Engineer: A phenylalanine sits in a loop at this site, beside a helical stretch rich in hydrophobic side chains. The target is a flavodoxin-like domain-containing protein from the DPANN group, and the binder is a 66-residue minibinder.

Target sequence: MKSNPKILIVFYSRTGTTKKAVWAILNSLTSFIKSKKINVDIEEIIDTKDRSGAIGYLFAGKDATLKSLTRIKKSRYNSAKYDLIIIGTPVWAFTMSTPIRTYILQNKAKLNPSAKAAFFCTQGGSGSERTFREMEKVCGKKPVALLELTTKEVMQNLSEKKVRGFVERILM

Starting binder: MEGLSPRARFAVEYLREKGEEELAETLEFVAEVARENHEMQDVYARALLREEFGISDEELDRRAAQ

Predicted complex (target, then binder):
């Protein structure tokens, strides 16, 4: 195992909750290794479809239910170059968000066969177990760690213990 | 409509009454997928009625209880 792994965090966030969870993970990752030299790149997936408002939210649920794809902006980072990929999504209709499904499908063949995967999600109240099963199926990699956070846990800064456990599992 | 929460059912019927067939069909579809989670159904129903029709959450609660 490399002494200085290259880590990519990929996420999508409609309203900012999942983005805040990414910062919690990054803070824990840095603190846990106590190294300023870890190589962590962060890829925020940008959906070109407007997901704003109640109508946007409703159609996001429909798209996710139908396992639709969307048009996402070109990735900044080459996923093939990483030892660990951490993929984060809001839960839409008991599954991953449509932008994250699109990203995984576009990138799974490029991933280093030896690269590890870990998943996290943010949810309003349910759906994480099915979301993770479907992410594993679409990604084709068994995750080394899973992290489920509620909107309340993220927005009220109540996630530290869960996040630390997640980071410990991914660095084992 | 049998798996819909009272609020989702009211919202679907309200949308149809207002001629919003695509929204009604979409809400019914998403709510049926979440048939075991009325709280999730209510999130969609409340957001749509509040933001698109000015119906407050309290008014929706009152009307759905009828």
């Amino acid at each position: 195992m490399k002494s200085n792994p290259k880590i990519l965090i990929v996420f999508y966030s409609r309203t900012g909750t999942t983005k805040k969870a990414v910062w919690a993970i990054l803070n824990s990752l840095t603190s846990f290794i106590k190294s300023k030299k870890i190589n962590v790149d962060i890829e925020e997936i940008i959906d070109t479809k407007d997901r704003s408002g109640a109508i946007g939210y409703l159609f996001a649920g429909k798209d996710a239910t139908l396992k639709s794809l969307t048009r996402i902006k070109k990735s900044r980072y080459n996923s093939a170059k990483y030892d660990l990929i951490i993929i984060g999504t809001p839960v839409w209709a008991f599954t991953m968000s449509t932008p994250i499904r699109t990203y995984i499908l576009q990138n799974k063949a490029k991933l280093n066969p030896s690269a590890k995967a870990a998943f996290f999600c943010t949810q309003g109240g349910s759906g994480s177990e099915r979301t993770f099963r479907e992410m594993e199926k679409v990604c084709g990699k068994k995750p080394v760690a899973l992290l489920e956070l509620t909107t309340k846990e993220v927005m009220q800064n109540l996630s530290e213990k869960k996040v630390r456990g997640f980071v410990e599992r991914i660095l084992m | 409509m049998e798996g819909l929460s009272p609020r989702a059912r009211f919202a679907v019927e309200y949308l149809r009454e207002k001629g919003e067939e695509e929204l009604a069909e979409t809400l019914e579809f998403v709510a049926e997928v979440a048939r075991e989670n009325h709280e999730m159904q209510d999130v969609y129903a409340r957001a749509l009625l509040r933001e698109e029709f000015g119906i407050s959450d309290e008014e929706l609660d009152r009307r759905a209880a009828q």

Analyst: That is the target's Phe94, and the helical stretch runs from Ala54 to Leu66. Every structure and binding effect here is a computational prediction, with nothing measured.

Engineer: Take Phe29His+Leu48Val. The binder's Phe29, in helix 2, touches the target's Lys62, Thr65 and Leu66, while Leu48, in helix 3, touches Ala54, Ile55 and Leu58. Which way does binding move?

Analyst: Downward, in the prediction. His29 hydrogen-bonds to Thr65 but loses Leu66, and Val48 reaches only Leu58. Both give up hydrophobic contact, so either could be responsible.

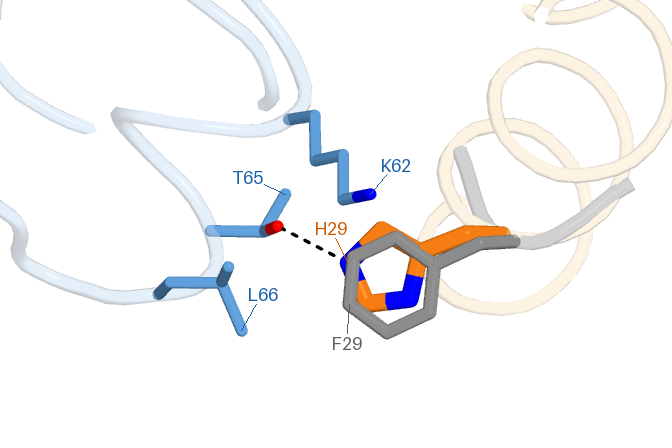
Phe29His beside the target's Lys62, Thr65 and Leu66, with the old side chain gray, the new one orange and target residues blue. Only one of the repeated predictions is pictured each time, with dashes for its possible hydrogen bonds; only those that persist from model to model count as bonds in the text.

Engineer: Met40, in the binder's loop, lies against the target's Phe94. If built, would Met40Asp beat the starting sequence?

Analyst: Most likely, and by a large predicted margin, so it becomes the parent sequence. Asp40 still touches Phe94. The binder's Glu39 joins it and Tyr44 reaches the target's Gly61, although Asn37 leaves Phe94 and Ser126. A short, polar side chain may let the loop settle more favorably.

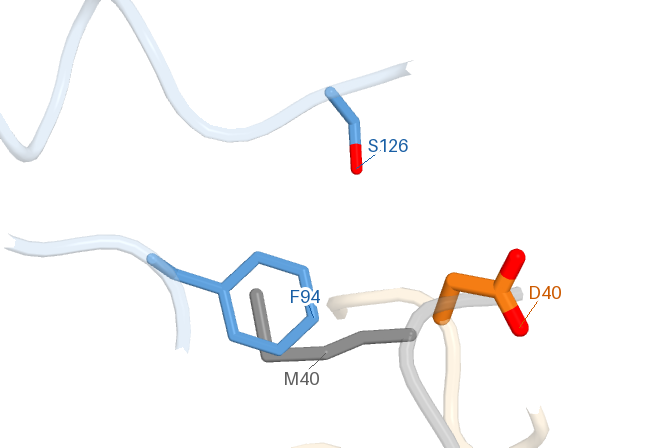
Met40Asp near the target's Phe94 and Ser126, with the old binder overlaid on the new pose.

Engineer: Val43, in helix 3, rests on the target's Tyr57. Does Val43Gln make the binder bind better?

Analyst: No, it is predicted to bind worse. Gln43 hydrogen-bonds to Tyr57, but an exposed bond competes with water and may not repay the lost nonpolar contact.

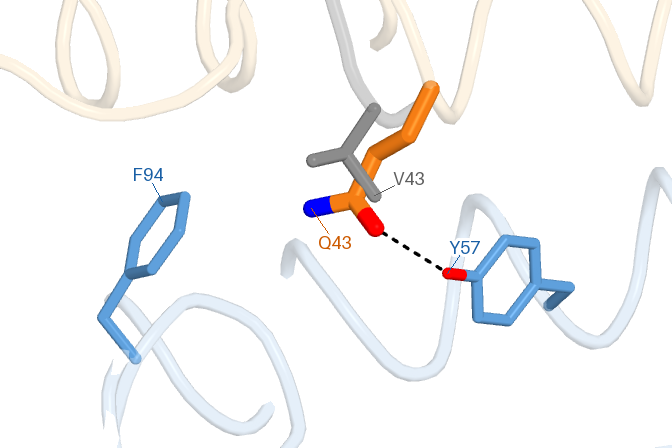
Val43Gln with the target's Tyr57 and Phe94.

Engineer: Asn37, in helix 2, now lies against the target's Arg130. Would Asn37Ser tighten or loosen the grip?

Analyst: Loosen it, as modelled. Ser37 only grazes Arg130, so it is probably too short for this edge of the site.

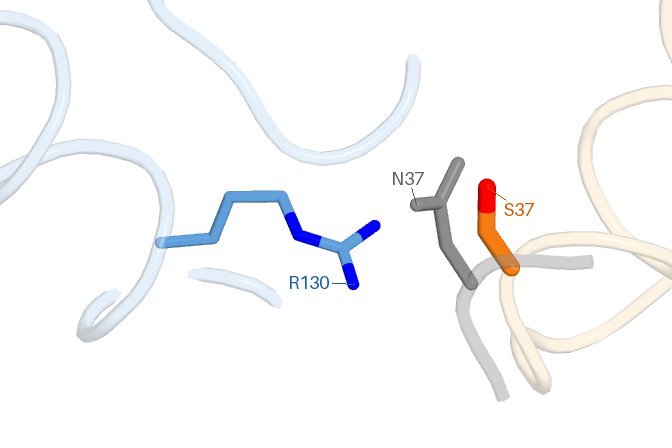
Asn37Ser beside the target's Arg130.

Engineer: In helix 2, Thr26 meets the target's Leu58, Phe59 and Lys62, and the loop's Asp40 meets Phe94. What does Thr26Val+Asp40Tyr do to complex formation?

Analyst: It is predicted to be disfavored. Val26 keeps the same partners and Tyr40 adds Ala93, but the binder's Glu39 leaves Phe94 and Tyr44 loses its hydrogen bond to the Ala93 backbone. The new ring may crowd its neighbors, though Val26 could also contribute.

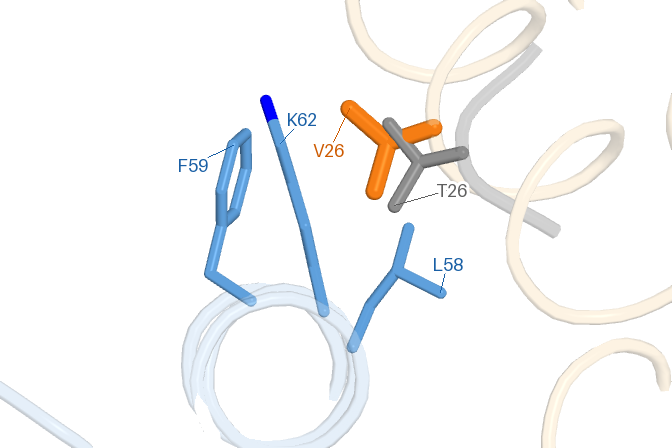
Thr26Val against the target's Leu58, Phe59 and Lys62.

Engineer: Ala34 in helix 2 and Glu39 in the loop both touch the target's Phe94. Does Ala34Lys+Glu39Gln bind more tightly than the parent sequence?

Analyst: No, predicted binding is weaker. Gln39 stays on Phe94, Lys34 finds no lasting partner, and the binder's Tyr44 loses Ala93. Lysine may be too long here, or the acid at 39 may matter.

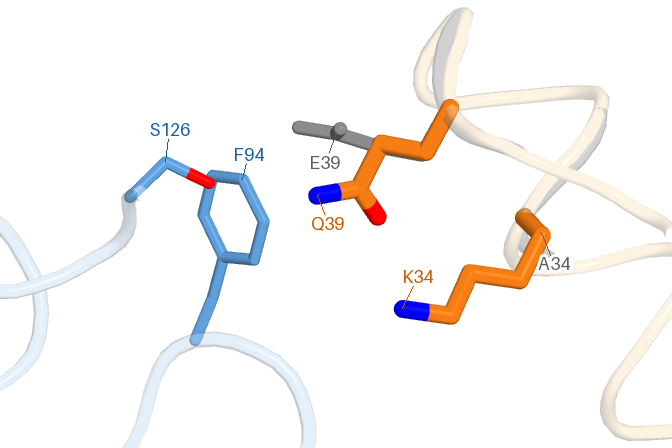
Ala34Lys+Glu39Gln near the target's Phe94 and Ser126, with the old binder overlaid on the new pose.

Engineer: Leu23, in helix 2, contacts the target's Ile55 and Phe59. In which direction does Leu23His shift binding?

Analyst: The prediction shows no real shift, and leucine stays. His23 keeps both partners, which suggests a ring can supply similar surface here despite being more polar.

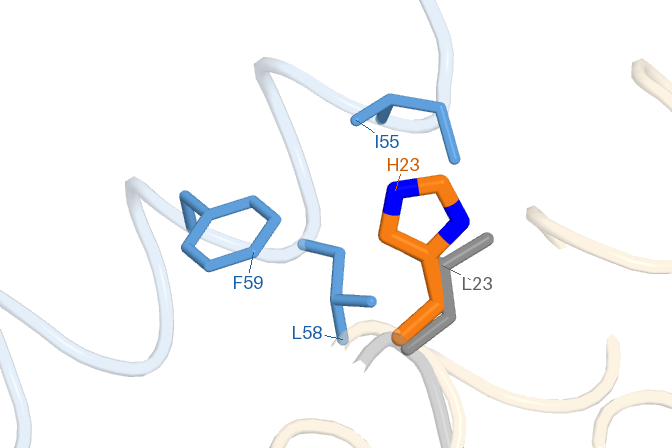
Leu23His with the target's Ile55, Leu58 and Phe59.

Engineer: Tyr44, in helix 3, touches the target's Tyr57, Leu58, Gly61 and Ala93, and hydrogen-bonds to the Ala93 backbone. Would Tyr44Ala outdo the parent sequence?

Analyst: Probably not; it is predicted to fall far short. Ala44 retains only Tyr57. Tyrosine bridges the target's helix and loop, and a methyl group can replace neither its ring nor its hydroxyl, which likely explains the drop.

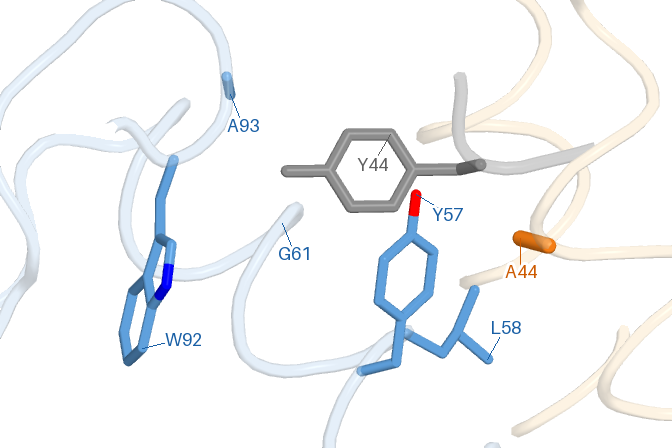
Tyr44Ala amid the target's Tyr57, Leu58, Gly61, Trp92 and Ala93.

Engineer: Asp40 sits by the target's Phe94, and Ala47, in helix 3, by Tyr57. Is binding any better with Asp40Phe+Ala47Met?

Analyst: No, it is expected to be worse. Phe40 adds Ala93 and Met47 adds Ala54, yet the binder's Glu39 loses Phe94, Val43 loses Tyr57 and Tyr44 loses Gly61. Either larger side chain may be displacing useful contacts.

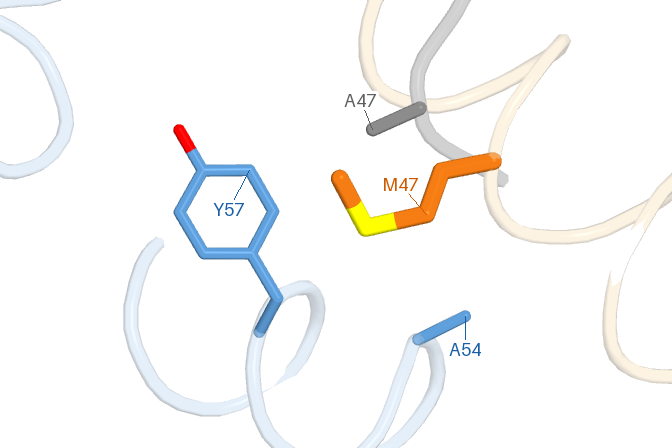
Ala47Met beside the target's Ala54 and Tyr57.

Engineer: What about Ala47Phe alone, at that same contact with Tyr57? Tighter or looser?

Analyst: Looser, by prediction. Phe47 touches Ala54 and Tyr57, but the binder's Val43 comes off Tyr57 and Leu48 off Ile55. Bulk here seems to prop helix 3 away from the target.

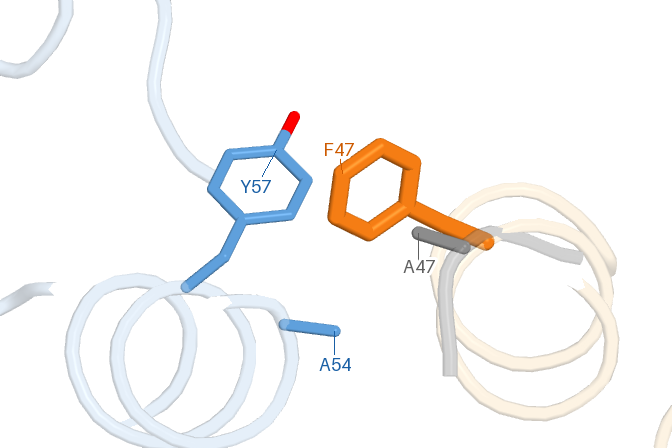
Ala47Phe beside the target's Ala54 and Tyr57.

Engineer: Phe29 spans the target's Lys62, Thr65 and Leu66. How does Phe29Asn affect complex formation?

Analyst: It is computed to be disfavored. Asn29 makes no persistent contact with the target. A small amide presumably cannot cover the leucine and the nonpolar part of the lysine as a ring does.

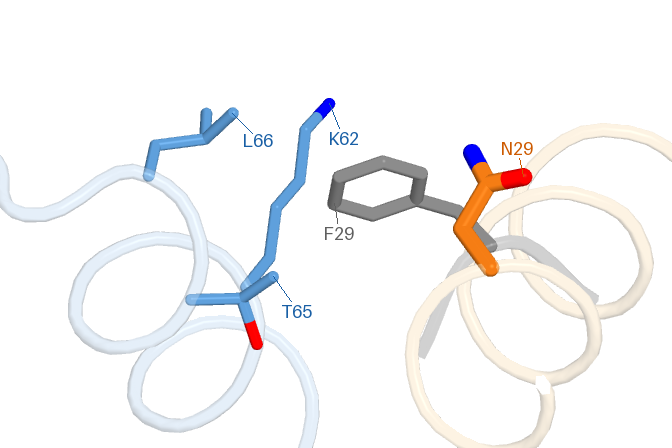
Phe29Asn with the target's Lys62, Thr65 and Leu66.

Engineer: Val30, in helix 2, touches the target's Lys62 in the parent sequence. Does Val30Ile bind more tightly?

Analyst: Yes, it is predicted to, and it becomes the parent sequence. Ile30 sits against Leu58 and Gly61 instead. Glycine has no side chain, so the extra carbon plausibly fills space above it. The binder's Leu23 also reaches Leu58, and Glu39 gains hydrogen bonds to Ser126 and the Gly127 backbone.

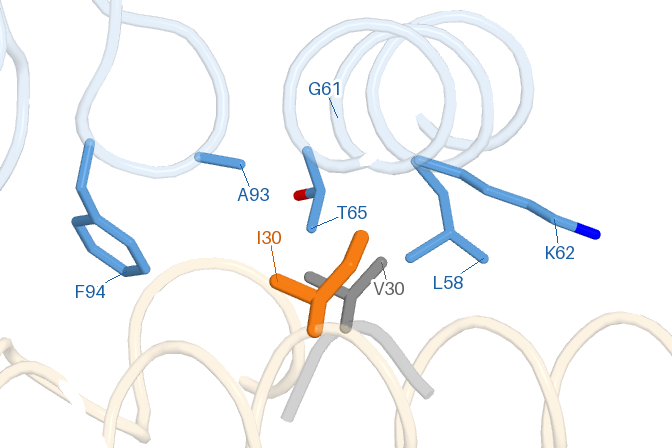
Val30Ile among the target's Leu58, Gly61, Lys62, Thr65, Ala93 and Phe94.

Engineer: Glu22, in helix 2, touches the target's Phe59, and the Asp40 backbone now hydrogen-bonds to Ser126. Where does Glu22Arg+Asp40Phe take binding?

Analyst: Sharply downward, as modelled. Arg22 stays on Phe59. Phe40 meets Ala93 and Phe94 but lacks the Ser126 bond, while the binder's Ala34 and Glu39 leave Phe94 and Asn37 leaves Arg130. Each aromatic tried at 40 coincides with Glu39 leaving Phe94, which suggests crowding, but none comes without another change.

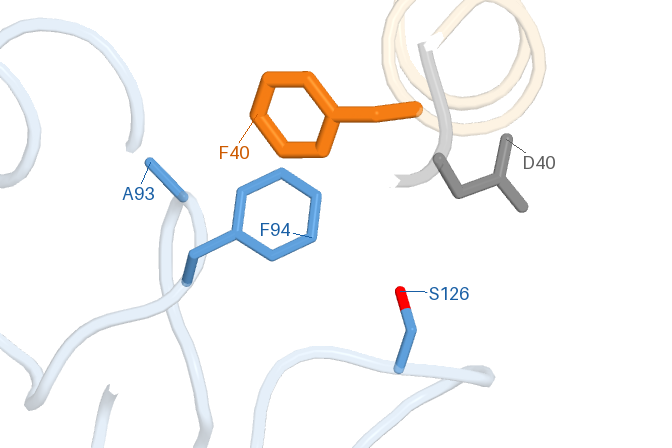
Asp40Phe near the target's Ala93, Phe94 and Ser126.

Engineer: Ala34 touches the target's Phe94, and Glu52, in helix 3, touches Ala54 and Ile55. Would Ala34Gly+Glu52Gln beat the parent sequence?

Analyst: Most likely; predicted binding improves, and both changes carry forward. Gly34 hardly meets Phe94, but the binder's Val33 now reaches it. Gln52 keeps only Ile55. Removing a methyl may make room for the ring, or a neutral amide may suit Ile55 better than a charge. Neither change can be credited alone.

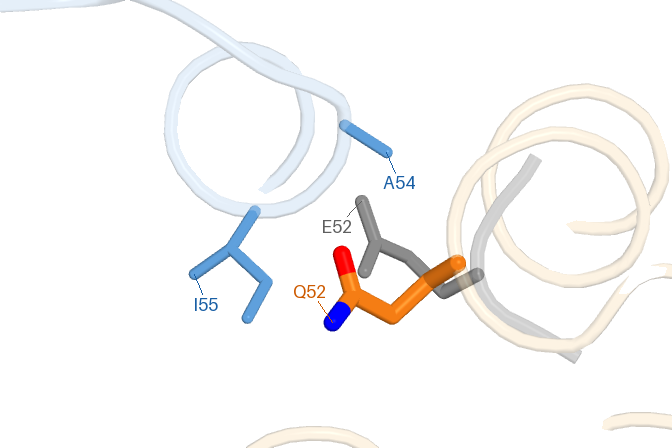
Glu52Gln beside the target's Ala54 and Ile55.

Engineer: Glu39 touches the target's Phe94 and bonds to Ser126 and Gly127. Tyr44 spans Tyr57, Leu58, Gly61 and Ala93, bonding to the last. Does Glu39Tyr+Tyr44Ile help binding?

Analyst: No, it is predicted to be far worse. The binder shifts position, and Ile44 keeps only Tyr57 and Leu58. Tyr39 moves against Tyr57, Gly61 and Ala93, bonding to the backbones of the first two. It seems to occupy part of the old Tyr44 space, while the bonds to Ser126 and Gly127 disappear.

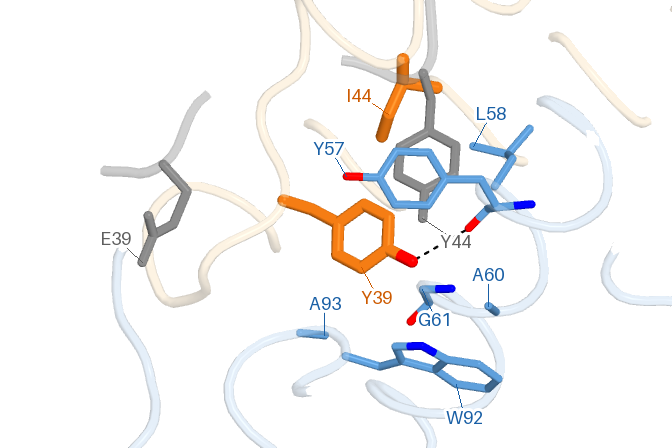
Glu39Tyr+Tyr44Ile with the target's Tyr57, Leu58, Ala60, Gly61, Trp92 and Ala93, the old binder overlaid on the new pose.

Engineer: Phe29 still covers the target's Lys62, Thr65 and Leu66. Would Phe29Tyr tighten or loosen the hold?

Analyst: Neither, in the prediction, so phenylalanine stays. Tyr29 keeps Lys62 and Thr65, though not Leu66. A large ring appears sufficient, with no evident benefit from the hydroxyl.

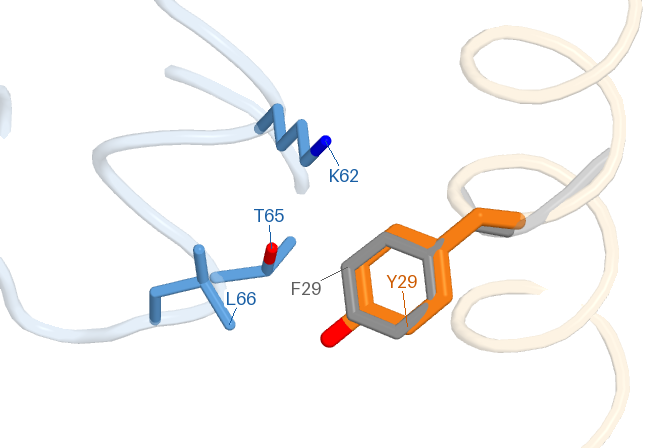
Phe29Tyr with the target's Lys62, Thr65 and Leu66.

Engineer: Leu27, in helix 2, contacts the target's Leu58. What happens to complex formation with Leu27Arg?

Analyst: It is predicted to be strongly disfavored. The binder has no reliable placement, so there are no new contacts to interpret. A long, charged side chain probably fits poorly against Leu58, and it might also disturb the binder's own core.

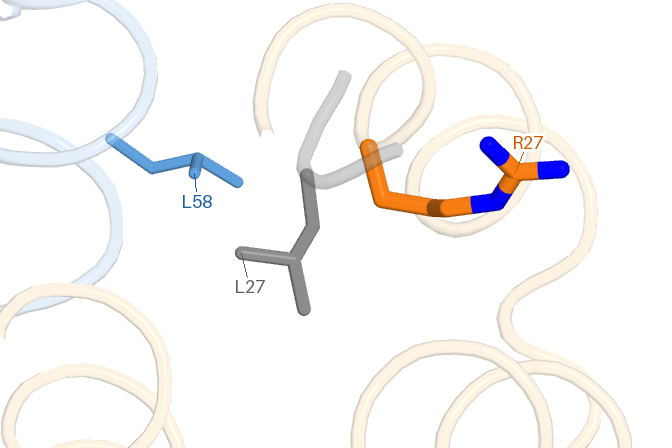
Leu27Arg near the target's Leu58, with the variant overlaid on the earlier design's pose.

Engineer: Val33, in helix 2, touches the target's Thr65 and Phe94, and Glu51, in helix 3, touches Ala54. Does Val33His+Glu51Met bind more tightly than the parent sequence?

Analyst: No, predicted binding is much weaker, and the binder's position is too uncertain for contacts to explain why. Histidine might be too bulky between Thr65 and Phe94, but Met51 could equally be involved.

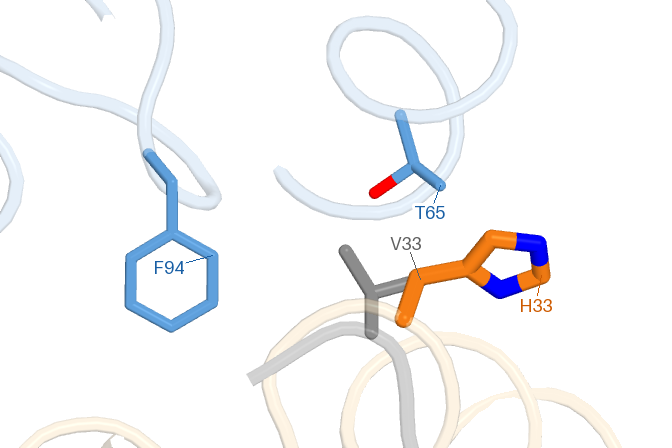
Val33His with the target's Thr65 and Phe94.

Engineer: Which design comes out best overall?

Analyst: The one carrying Val30Ile+Ala34Gly+Met40Asp+Glu52Gln. It is predicted to bind far better than the start, with a confidently modelled interface.

Final binder: MEGLSPRARFAVEYLREKGEEELAETLEFIAEVGRENHEDQDVYARALLREQFGISDEELDRRAAQ

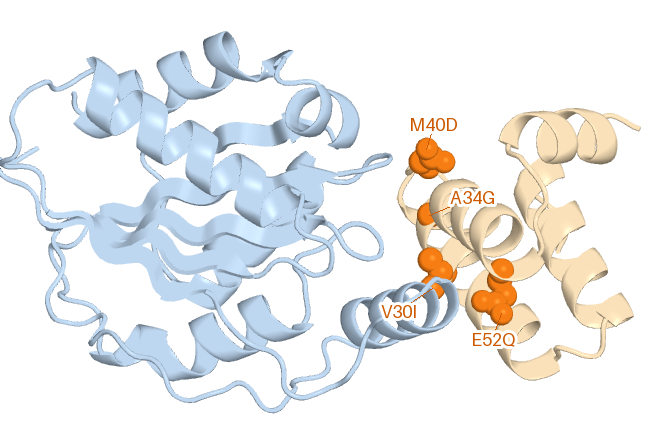
The whole final complex, with the target pale blue, the binder pale orange and side chains that differ from the start as orange spheres.

Engineer: So what does this target want from a binder?

Analyst: The predictions favor hydrophobic cover along the target's helix: binder Leu27 against Leu58, Ile30 over Leu58 and Gly61, and phenylalanine or tyrosine at 29 across Lys62 and Thr65. Position 23 accepts leucine or histidine. They also favor Tyr44 as a bridge from that helix to the Ala93 backbone.

Around the target's Phe94, they favor compact binder residues, with Val33 against the ring and Asp40 in the loop. The binder's Glu39 supplies hydrogen bonds to Ser126 and Gly127, and Asn37 reaches Arg130. Gly34 and Gln52 are supported only as a pair.

They argue against shrinking binder positions 29, 37 or 44, placing arginine at 27, glutamine at 43 or bulk at 47, and, less certainly, aromatics at 40. In these predictions, a new contact seldom pays when it displaces those of its neighbors.